# Minibinder mutations against ribosomal protein uL6

The target was eukaryotic uL6, a protein of the large ribosomal subunit.

Target sequence: MKTIKSNQTVKAPEGVELRVKSRRVTVKGPRGTLHREFKHLAVDIRQISKREIIVEKWFGIRKELAAVRTVCSHVENMIKGVTMGYKYKMRSVYAHFPINVVISESNSMVEIRNFLGEKFTRRVRMLKGVSCVASKVKDEFILEGNDIELVSRSAALIQQSTTVKNKDIRKFLDGVYVSEKGHVVEELQ

Starting binder: ASRLVEALRRAMAARTPREFERYFRLAIREAGNKNIVRNIAQRRNPAHFRRHPAHARIARILLQ

Backbone model:
């Protein structure tokens, strides 16, 4: 069943500016600027004001109507990114050999040592705009950035770096895992 | 950390839903964080839950 028109608006808070050009959305806020293209989604994105956009689809099927909400969610995440930022807490989990995590190269490289007692050092570079920060909590470190996609992907790369080869992964659970997802700055007032 | 890994290992080796629940609850307690338990189980033991729908249901409830 086709719907004549489906739309949803996204309104940015004061201090955040939205700009739309050819399905490219730019979000500018206190923490910086993010850009994202939605060119592969069959939706129209229009500017209402400097702080408000509308995403719409005419005569859409259910799949296309879901894309309207998906685009809006991505823009909302970008708004949160440029206002509050994103913070992922990572936790080292091990049975016997303590995992030694070293942050280097001006908060851009995560080095993982002594994984399962191995002498090989795993090095994972953070994606653009993502920084890694030491934590006061034992066996924990933090990823921060404005772009949730890049923070999340950097965390995934770290998790994947502790691959267990030639061992039963169901028995060898040691690794570095995301333990919490949050924001750098909680709740703007 | 070793108590969490041991508890999870025992949960994934459980033969009955009651045994699974017992060790999965222990793993959550030892971790102090439901998210870390969820993440470990998803990455290291996804097939277990496909083989054991009852354990998957229990895990879903406990991780809410």
């Amino acid at each position: 069943m086709k719907t004549i028109k489906s739309n949803q608006t996204v309104k940015a808070p004061e201090g955040v500016e939205l700009r739309v050009k050819s399905r490219r959305v730019t979000v500018k806020g206190p923490r910086g600027t993010l850009h994202r293209e939605f060119k592969h989604l069959a939706v129209d994105i229009r500017q209402i004001s400097k702080r408000e956009i509308i995403v719409e689809k005419w005569f859409g099927i259910r799949k296309e109507l879901a894309a309207v909400r998906t685009v809006c969610s991505h823009v909302e995440n970008m708004i949160k990114g440029v206002t509050m930022g994103y913070k992922y807490k990572m936790r080292s989990v091990y049975a016997h050999f303590p995992i030694n995590v070293v942050i280097s190269e001006s908060n851009s490289m995560v080095e993982i040592r002594n994984f399962l007692g191995e002498k090989f050092t795993r090095r994972v570079r953070m994606l653009k705009g993502v920084s890694c920060v030491a934590s006061k909590v034992k066996d924990e470190f933090i990823l921060e950035g404005n772009d949730i996609e890049l923070v999340s992907r950097s965390a995934a790369l770290i998790q994947q770096s502790t691959t267990v080869k030639n061992k039963d992964i169901r028995k060898f659970l040691d690794g570095v895992y995301v333990s919490e997802k949050g924001h750098v700055v909680e709740e703007l007032q | 950390a070793s108590r969490l890994v041991e508890a999870l290992r025992r949960a994934m080796a459980a033969r009955t839903p009651r045994e699974f629940e017992r060790y999965f609850r222990l793993a959550i307690r030892e971790a102090g964080n439901k998210n870390i338990v969820r993440n470990i189980a998803q990455r290291r033991n996804p097939a277990h839950f496909r083989r054991h729908p009852a354990h998957a249901r229990i895990a879903r409830i406990l991780l809410q």

The site on uL6 comprised strand residues around Val93 and Tyr177, neighboring loops including Ile169 to Asp174, and helical Gln159 and Gln160. Residues numbered above 64 belong to the target; all others named here belong to the three-helix binder.

All structures and binding outcomes were predicted by computation, and none was measured. Each step was built on and compared with the reference, the best design up to that point.

## Step 1: p.Arg44Met

Arg44, in binder helix 3, hydrogen-bonded to target Tyr177 and the backbones of Thr162 and Asp174, while lying against Ile169 and Leu173. Methionine was predicted to impair binding and was not kept. The variant had no reliable placement on the target, plausibly because methionine cannot replace arginine's hydrogen bonds.

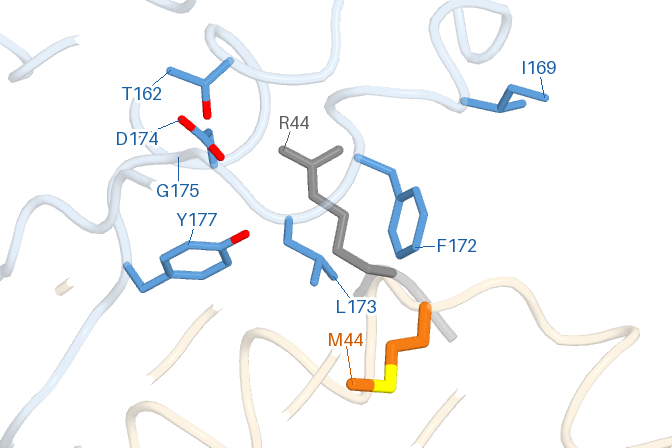
Close-up of p.Arg44Met, with the old side chain gray, the new one orange, and target residues including Thr162, Asp174 and Tyr177 blue. Only one of the repeated predictions is pictured each time, with dashes for its possible hydrogen bonds; the text goes by what most predictions agree on, which may be fewer bonds.

## Step 2: p.Ile36Leu

Ile36, in helix 3, rested on target Val93, Tyr177 and Ser179. Leucine was expected to help, and this variant became the reference. Leu36 kept those partners and added Arg91, suggesting that a side chain branching farther from the backbone fitted the strand surface better.

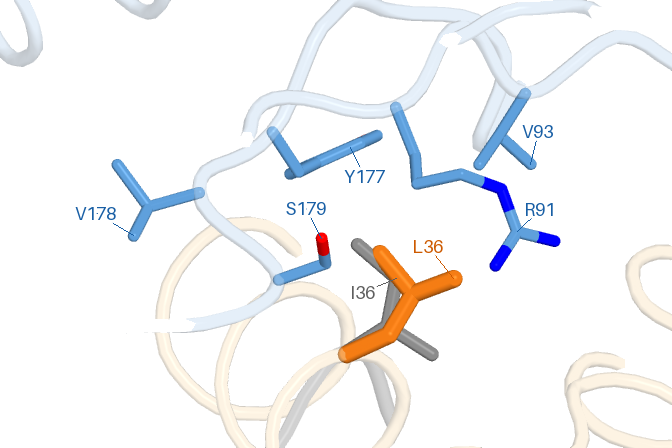
The p.Ile36Leu mutation beside target Arg91, Val93, Tyr177 and Ser179.

## Step 3: p.Arg51Trp

Arg51, in helix 3, sat near the similarly charged target Arg170. Tryptophan was predicted to be harmful, so arginine stayed. Trp51 found no stable partner, and although binder Pro46 and Phe49 gained loop contacts, Ile40 left Leu173 and Arg44 lost its Thr162 backbone bond. Those losses may have outweighed any relief from repulsion.

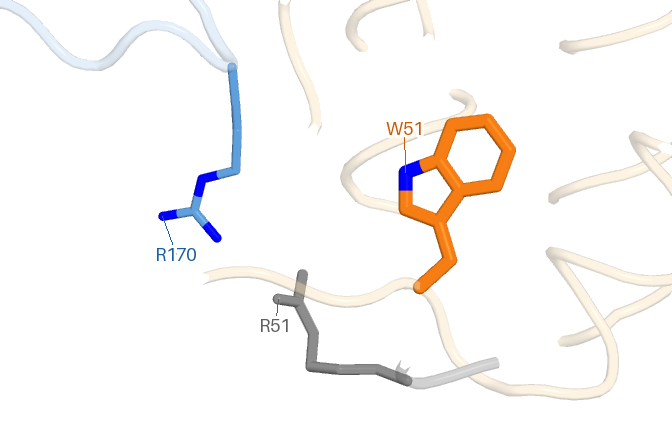
The p.Arg51Trp mutation with target Arg170.

## Step 4: p.Ala1Ser

Ala1, at the binder's N-terminus, touched target Tyr94. Serine was predicted to improve binding and was carried forward. It hydrogen-bonded to the Tyr94 backbone, which may have steadied the chain end.

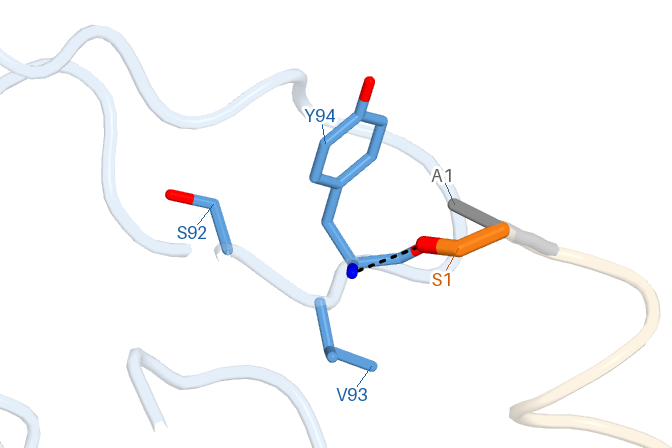
The p.Ala1Ser mutation next to target Ser92, Val93 and Tyr94.

## Step 5: p.Leu4Asn/p.Asn33Thr/p.Arg44Tyr

Leu4 in helix 1 contacted target Val93, loop residue Asn33 bonded to the Ser179 backbone, and Arg44 bridged Thr162, Asp174 and Tyr177. Together, the mutations were expected to hurt greatly, and none was retained. No dependable bound arrangement emerged. Losing nonpolar packing and arginine's hydrogen bonds could both have contributed.

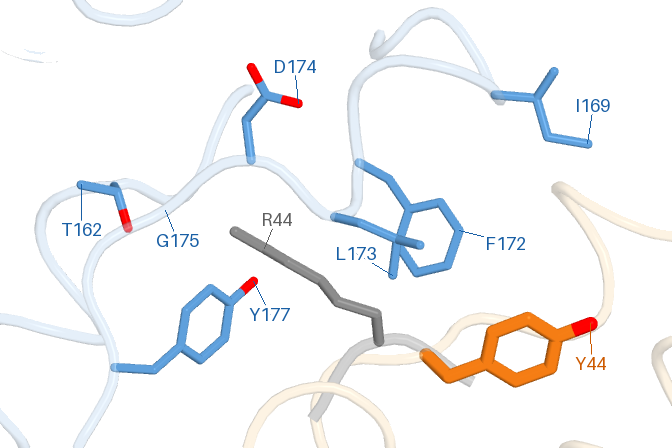
The p.Arg44Tyr mutation among target Thr162, Leu173, Asp174 and Tyr177.

## Step 6: p.Asn33Ser/p.Asn35Leu

Asn33 bonded to the target's Ser179 backbone, while Asn35 in helix 3 only grazed Val178 and Ser179. The pair was predicted to be helpful and entered the reference. Ser33 preserved the bond, and Leu35 lay across Ser179, Glu180 and Lys181. Binder Arg43 also shifted from Gln159 to Gln160. Leucine may have gained by covering the carbon portions of polar side chains, but neither mutation was tested alone.

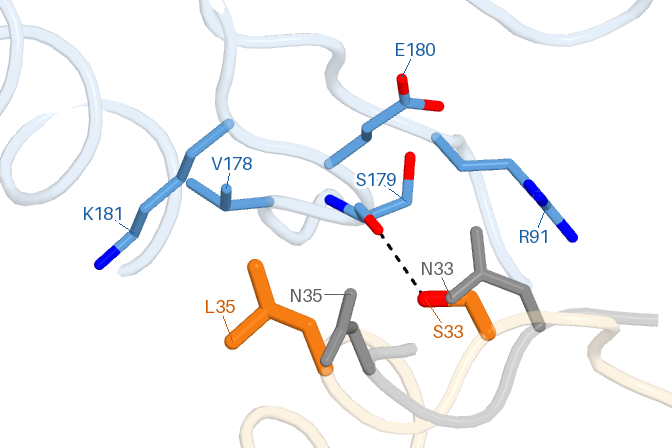
The p.Asn33Ser/p.Asn35Leu pair with target Ser179, Glu180 and Lys181.

## Step 7: p.Val5Ile/p.Arg9Ile/p.Asn45Leu

In helix 1, Val5 touched target Ala95 and Leu173, and Arg9 bonded to the Lys171 backbone; Asn45 in helix 3 leaned on Arg170. This combination was predicted to improve binding and became the reference. Ile5 added Val93 and Tyr94, Ile9 met Ile169 and Arg170, and Leu45 settled against Phe172, as did Arg44. Broader hydrophobic coverage was a likely reason, though the individual contributions were unresolved.

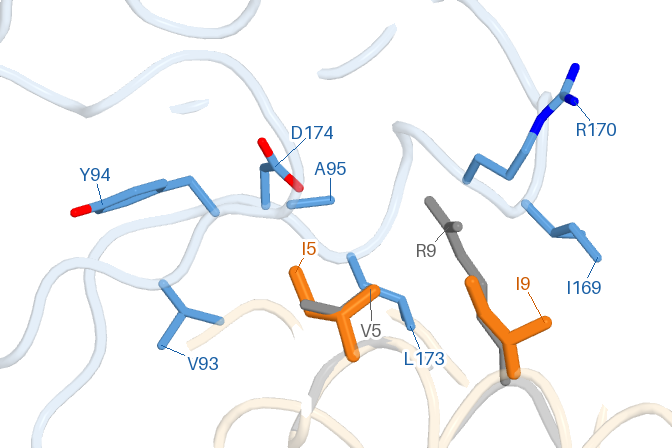
The p.Val5Ile/p.Arg9Ile mutations near target Val93, Tyr94, Ile169 and Arg170.

## Step 8: p.Arg44Tyr

Arg44 now bonded to the target backbone at Thr162, Phe172 and Asp174, and to the Thr162 and Tyr177 side chains. Tyrosine alone was predicted to impair binding severely and was rejected. It touched Ile169 and Leu173 but kept only the Phe172 hydrogen bond. A rigid phenol apparently could not replace the spread of donors on arginine, which may also partly explain step 5.

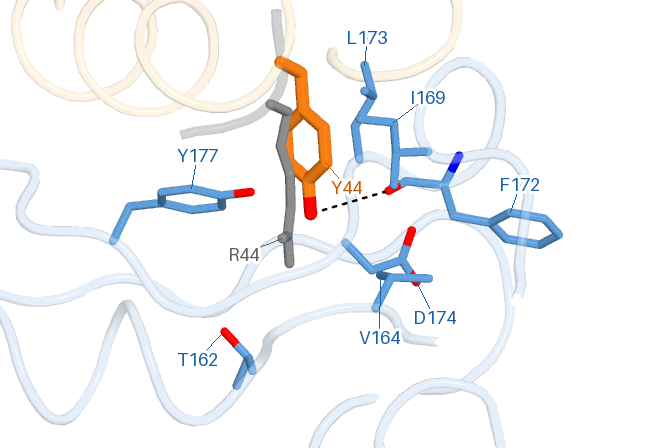
The p.Arg44Tyr mutation with target Thr162, Phe172, Asp174 and Tyr177.

## Step 9: p.Arg43Gln

Arg43, in helix 3, bonded to the target's Gln160 backbone and lay against Gln160 and Tyr177. Glutamine was predicted to be harmless but offered no gain, leaving the reference unchanged. Gln43 kept Tyr177 and moved its other contacts to Gln159, apparently an even trade that required no positive charge.

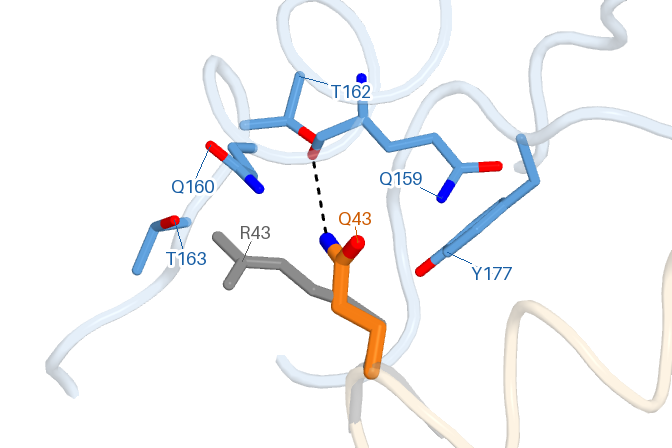
The p.Arg43Gln mutation beside target Gln159, Gln160 and Tyr177.

## Step 10: p.Leu4Glu/p.Leu35Phe

Leu4 touched target Val93, and Leu35 covered Ser179 through Lys181. The mutations were expected to hurt badly and were dropped. Glu4 formed a salt bridge with Arg91, Phe35 exchanged Glu180 for Val178, and binder Ser1 and Ile5 lost their Tyr94 contacts. Placing a charge against nonpolar Val93 may have cost more than the salt bridge returned, although the bulkier ring could also have contributed.

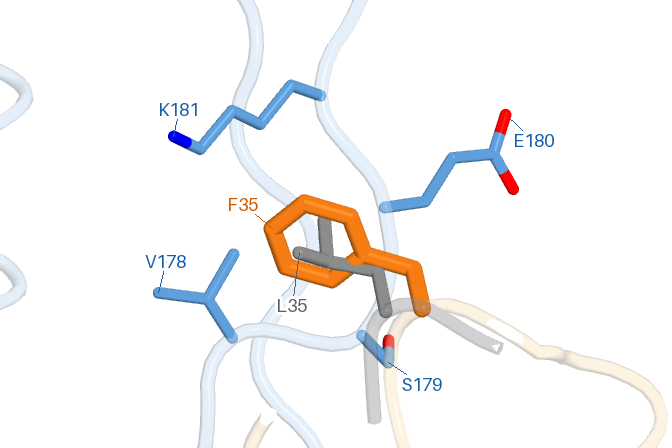
The p.Leu35Phe mutation alongside target Val178 through Lys181.

## Step 11: p.Ile9Glu

Ile9 rested on target Ile169 and Arg170. Glutamate was expected neither to help nor to hurt, and isoleucine remained. Glu9 merely brushed Leu173, while binder Met12 gained contact with Leu173 and Arg43 bonded to Thr163. The packing at position 9 thus seemed dispensable or readily compensated.

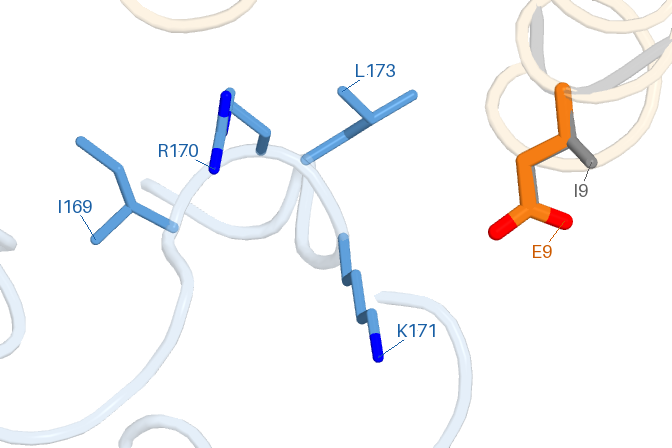
The p.Ile9Glu mutation near target Ile169, Arg170 and Leu173.

## Step 12: p.Ile5Ala/p.Ala31Leu/p.Leu36Tyr

Ile5 contacted target Val93 through Ala95 and Leu173, the backbone of Ala31 in helix 2 bonded to Arg91, and Leu36 sat among Arg91, Val93, Tyr177 and Ser179. This set was predicted to be very harmful and was discarded. The binder could not be placed reliably. Alanine may have left a gap while tyrosine crowded the strands.

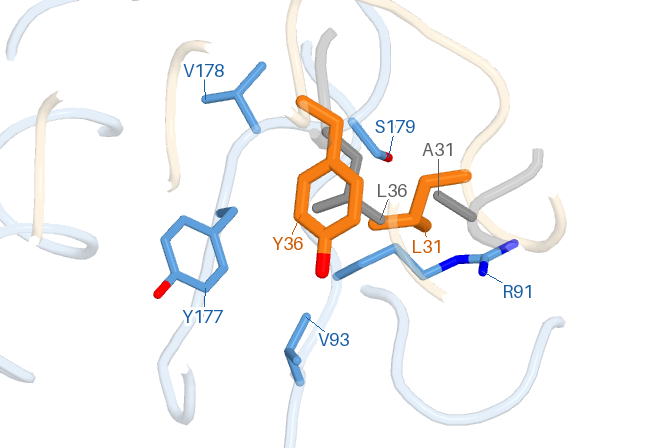
The p.Ala31Leu/p.Leu36Tyr mutations with target Arg91, Val93 and Tyr177.

## Step 13: p.Ile9Tyr/p.Ala31Leu/p.Leu45Met

Ile9 touched target Ile169 and Arg170, Ala31 bonded to Arg91, and Leu45 met Phe172. The mutations were predicted to impair binding, so the reference stood. Tyr9 reached Ala95 and Phe172 and hydrogen-bonded to Asp174 and the Leu173 backbone. Leu31 kept its backbone bond, and Met45 moved to Leu173. However, binder Ser1 and Leu4 left Val93, suggesting that the new contacts came at the expense of the N-terminal fit.

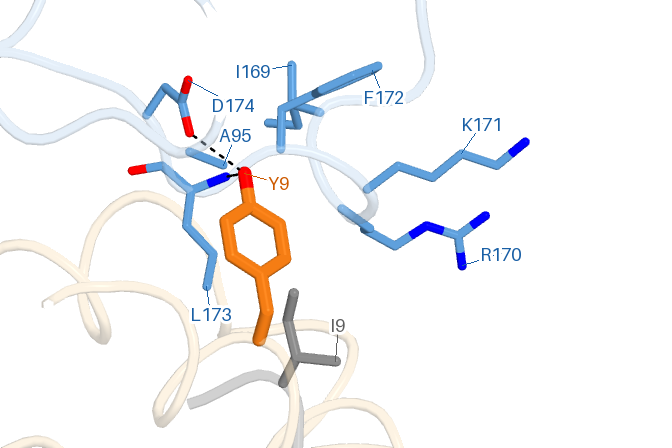
The p.Ile9Tyr mutation among target Ala95, Phe172, Leu173 and Asp174.

## Step 14: p.Leu36Asp/p.Arg43Thr

Leu36 covered the target strands around Val93 and Tyr177, while Arg43 engaged Gln160 and Tyr177. The pair was expected to hurt severely and was not adopted. No credible complex resulted. Burying aspartate's charge was a plausible cause, though threonine's shorter reach could also have mattered.

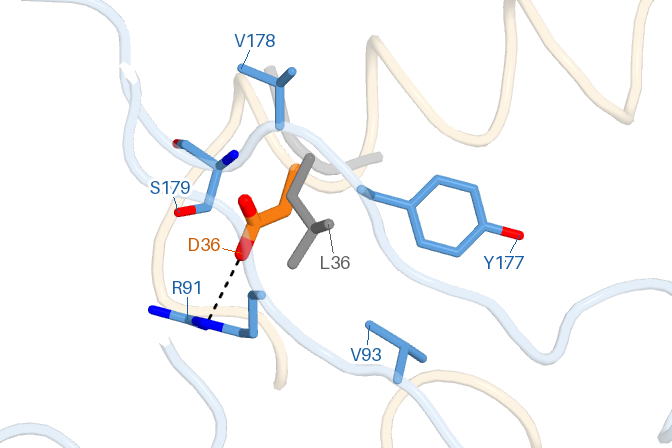
The p.Leu36Asp mutation beside target Arg91, Val93 and Tyr177.

## Step 15: p.Leu35His/p.Leu36Glu

The adjacent leucines together spanned target Arg91, Val93, Tyr177 and Ser179 through Lys181. Replacing them was predicted to be highly harmful, and both stayed. The variant's position on the target was uncertain, perhaps because polar side chains are costly to strip of water at this surface.

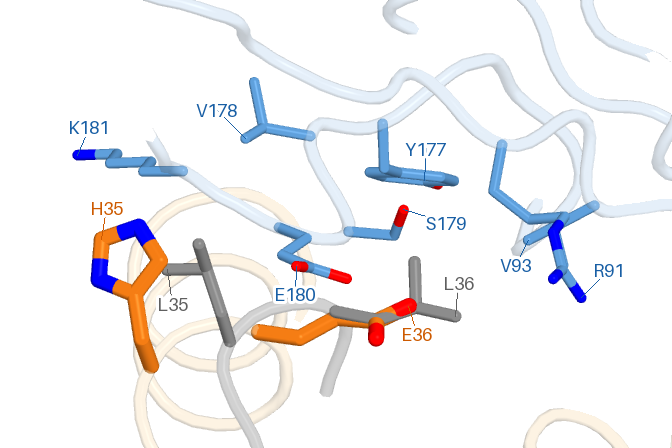
The p.Leu35His/p.Leu36Glu pair with target Val93, Tyr177, Ser179 and Lys181.

## Step 16: p.Ala31His/p.Leu36Ser

Ala31 bonded through its backbone to target Arg91, which Leu36 also touched, along with Val93, Tyr177 and Ser179. These mutations were predicted to impair binding greatly and were set aside. No trustworthy binding geometry was found. Serine was probably too small and polar to replace leucine, but histidine's share was unknown.

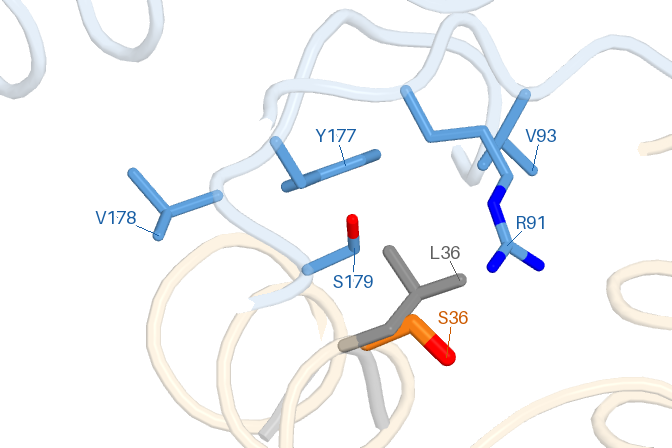
The p.Leu36Ser mutation, overlaid on the earlier design's pose, with target Arg91, Val93 and Tyr177.

## The final design and what uL6 wants from a binder

The best design was the reference from step 7, carrying p.Ala1Ser/p.Val5Ile/p.Arg9Ile/p.Asn33Ser/p.Asn35Leu/p.Ile36Leu/p.Asn45Leu. It was predicted to bind far better than the start, with a confidently modelled interface.

Final binder: SSRLIEALIRAMAARTPREFERYFRLAIREAGSKLLVRNIAQRRLPAHFRRHPAHARIARILLQ

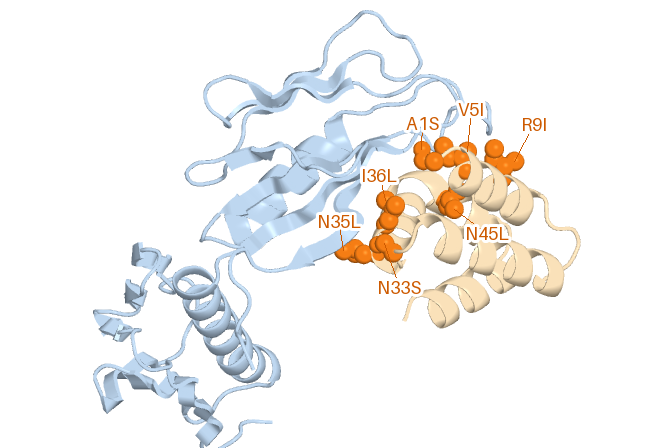
The whole final complex, with the target pale blue, the binder pale orange, and side chains that differ from the start as orange spheres.

The predictions favored arginine at binder position 44, hydrogen-bonding into the target loop, and leucine at 36, covering Val93 and Tyr177. Single mutations supported both, as well as serine at position 1. Evidence from combinations favored aliphatic side chains at 4 and 5 against Val93, at 35 over Ser179 through Lys181, and at 45 against Phe172, with serine at 33 bonding to the target backbone. Positions 9 and 43 were more permissive, accepting glutamate and glutamine respectively.

The predictions argued against methionine or tyrosine at 44 and tryptophan at 51. Every variant with a charged, small polar or aromatic residue at 36, or a polar one at 4, also fared much worse, though each carried other mutations. New salt bridges or hydrogen bonds brought no predicted net benefit when the binder's N-terminal contacts with Val93 and Tyr94 were disrupted.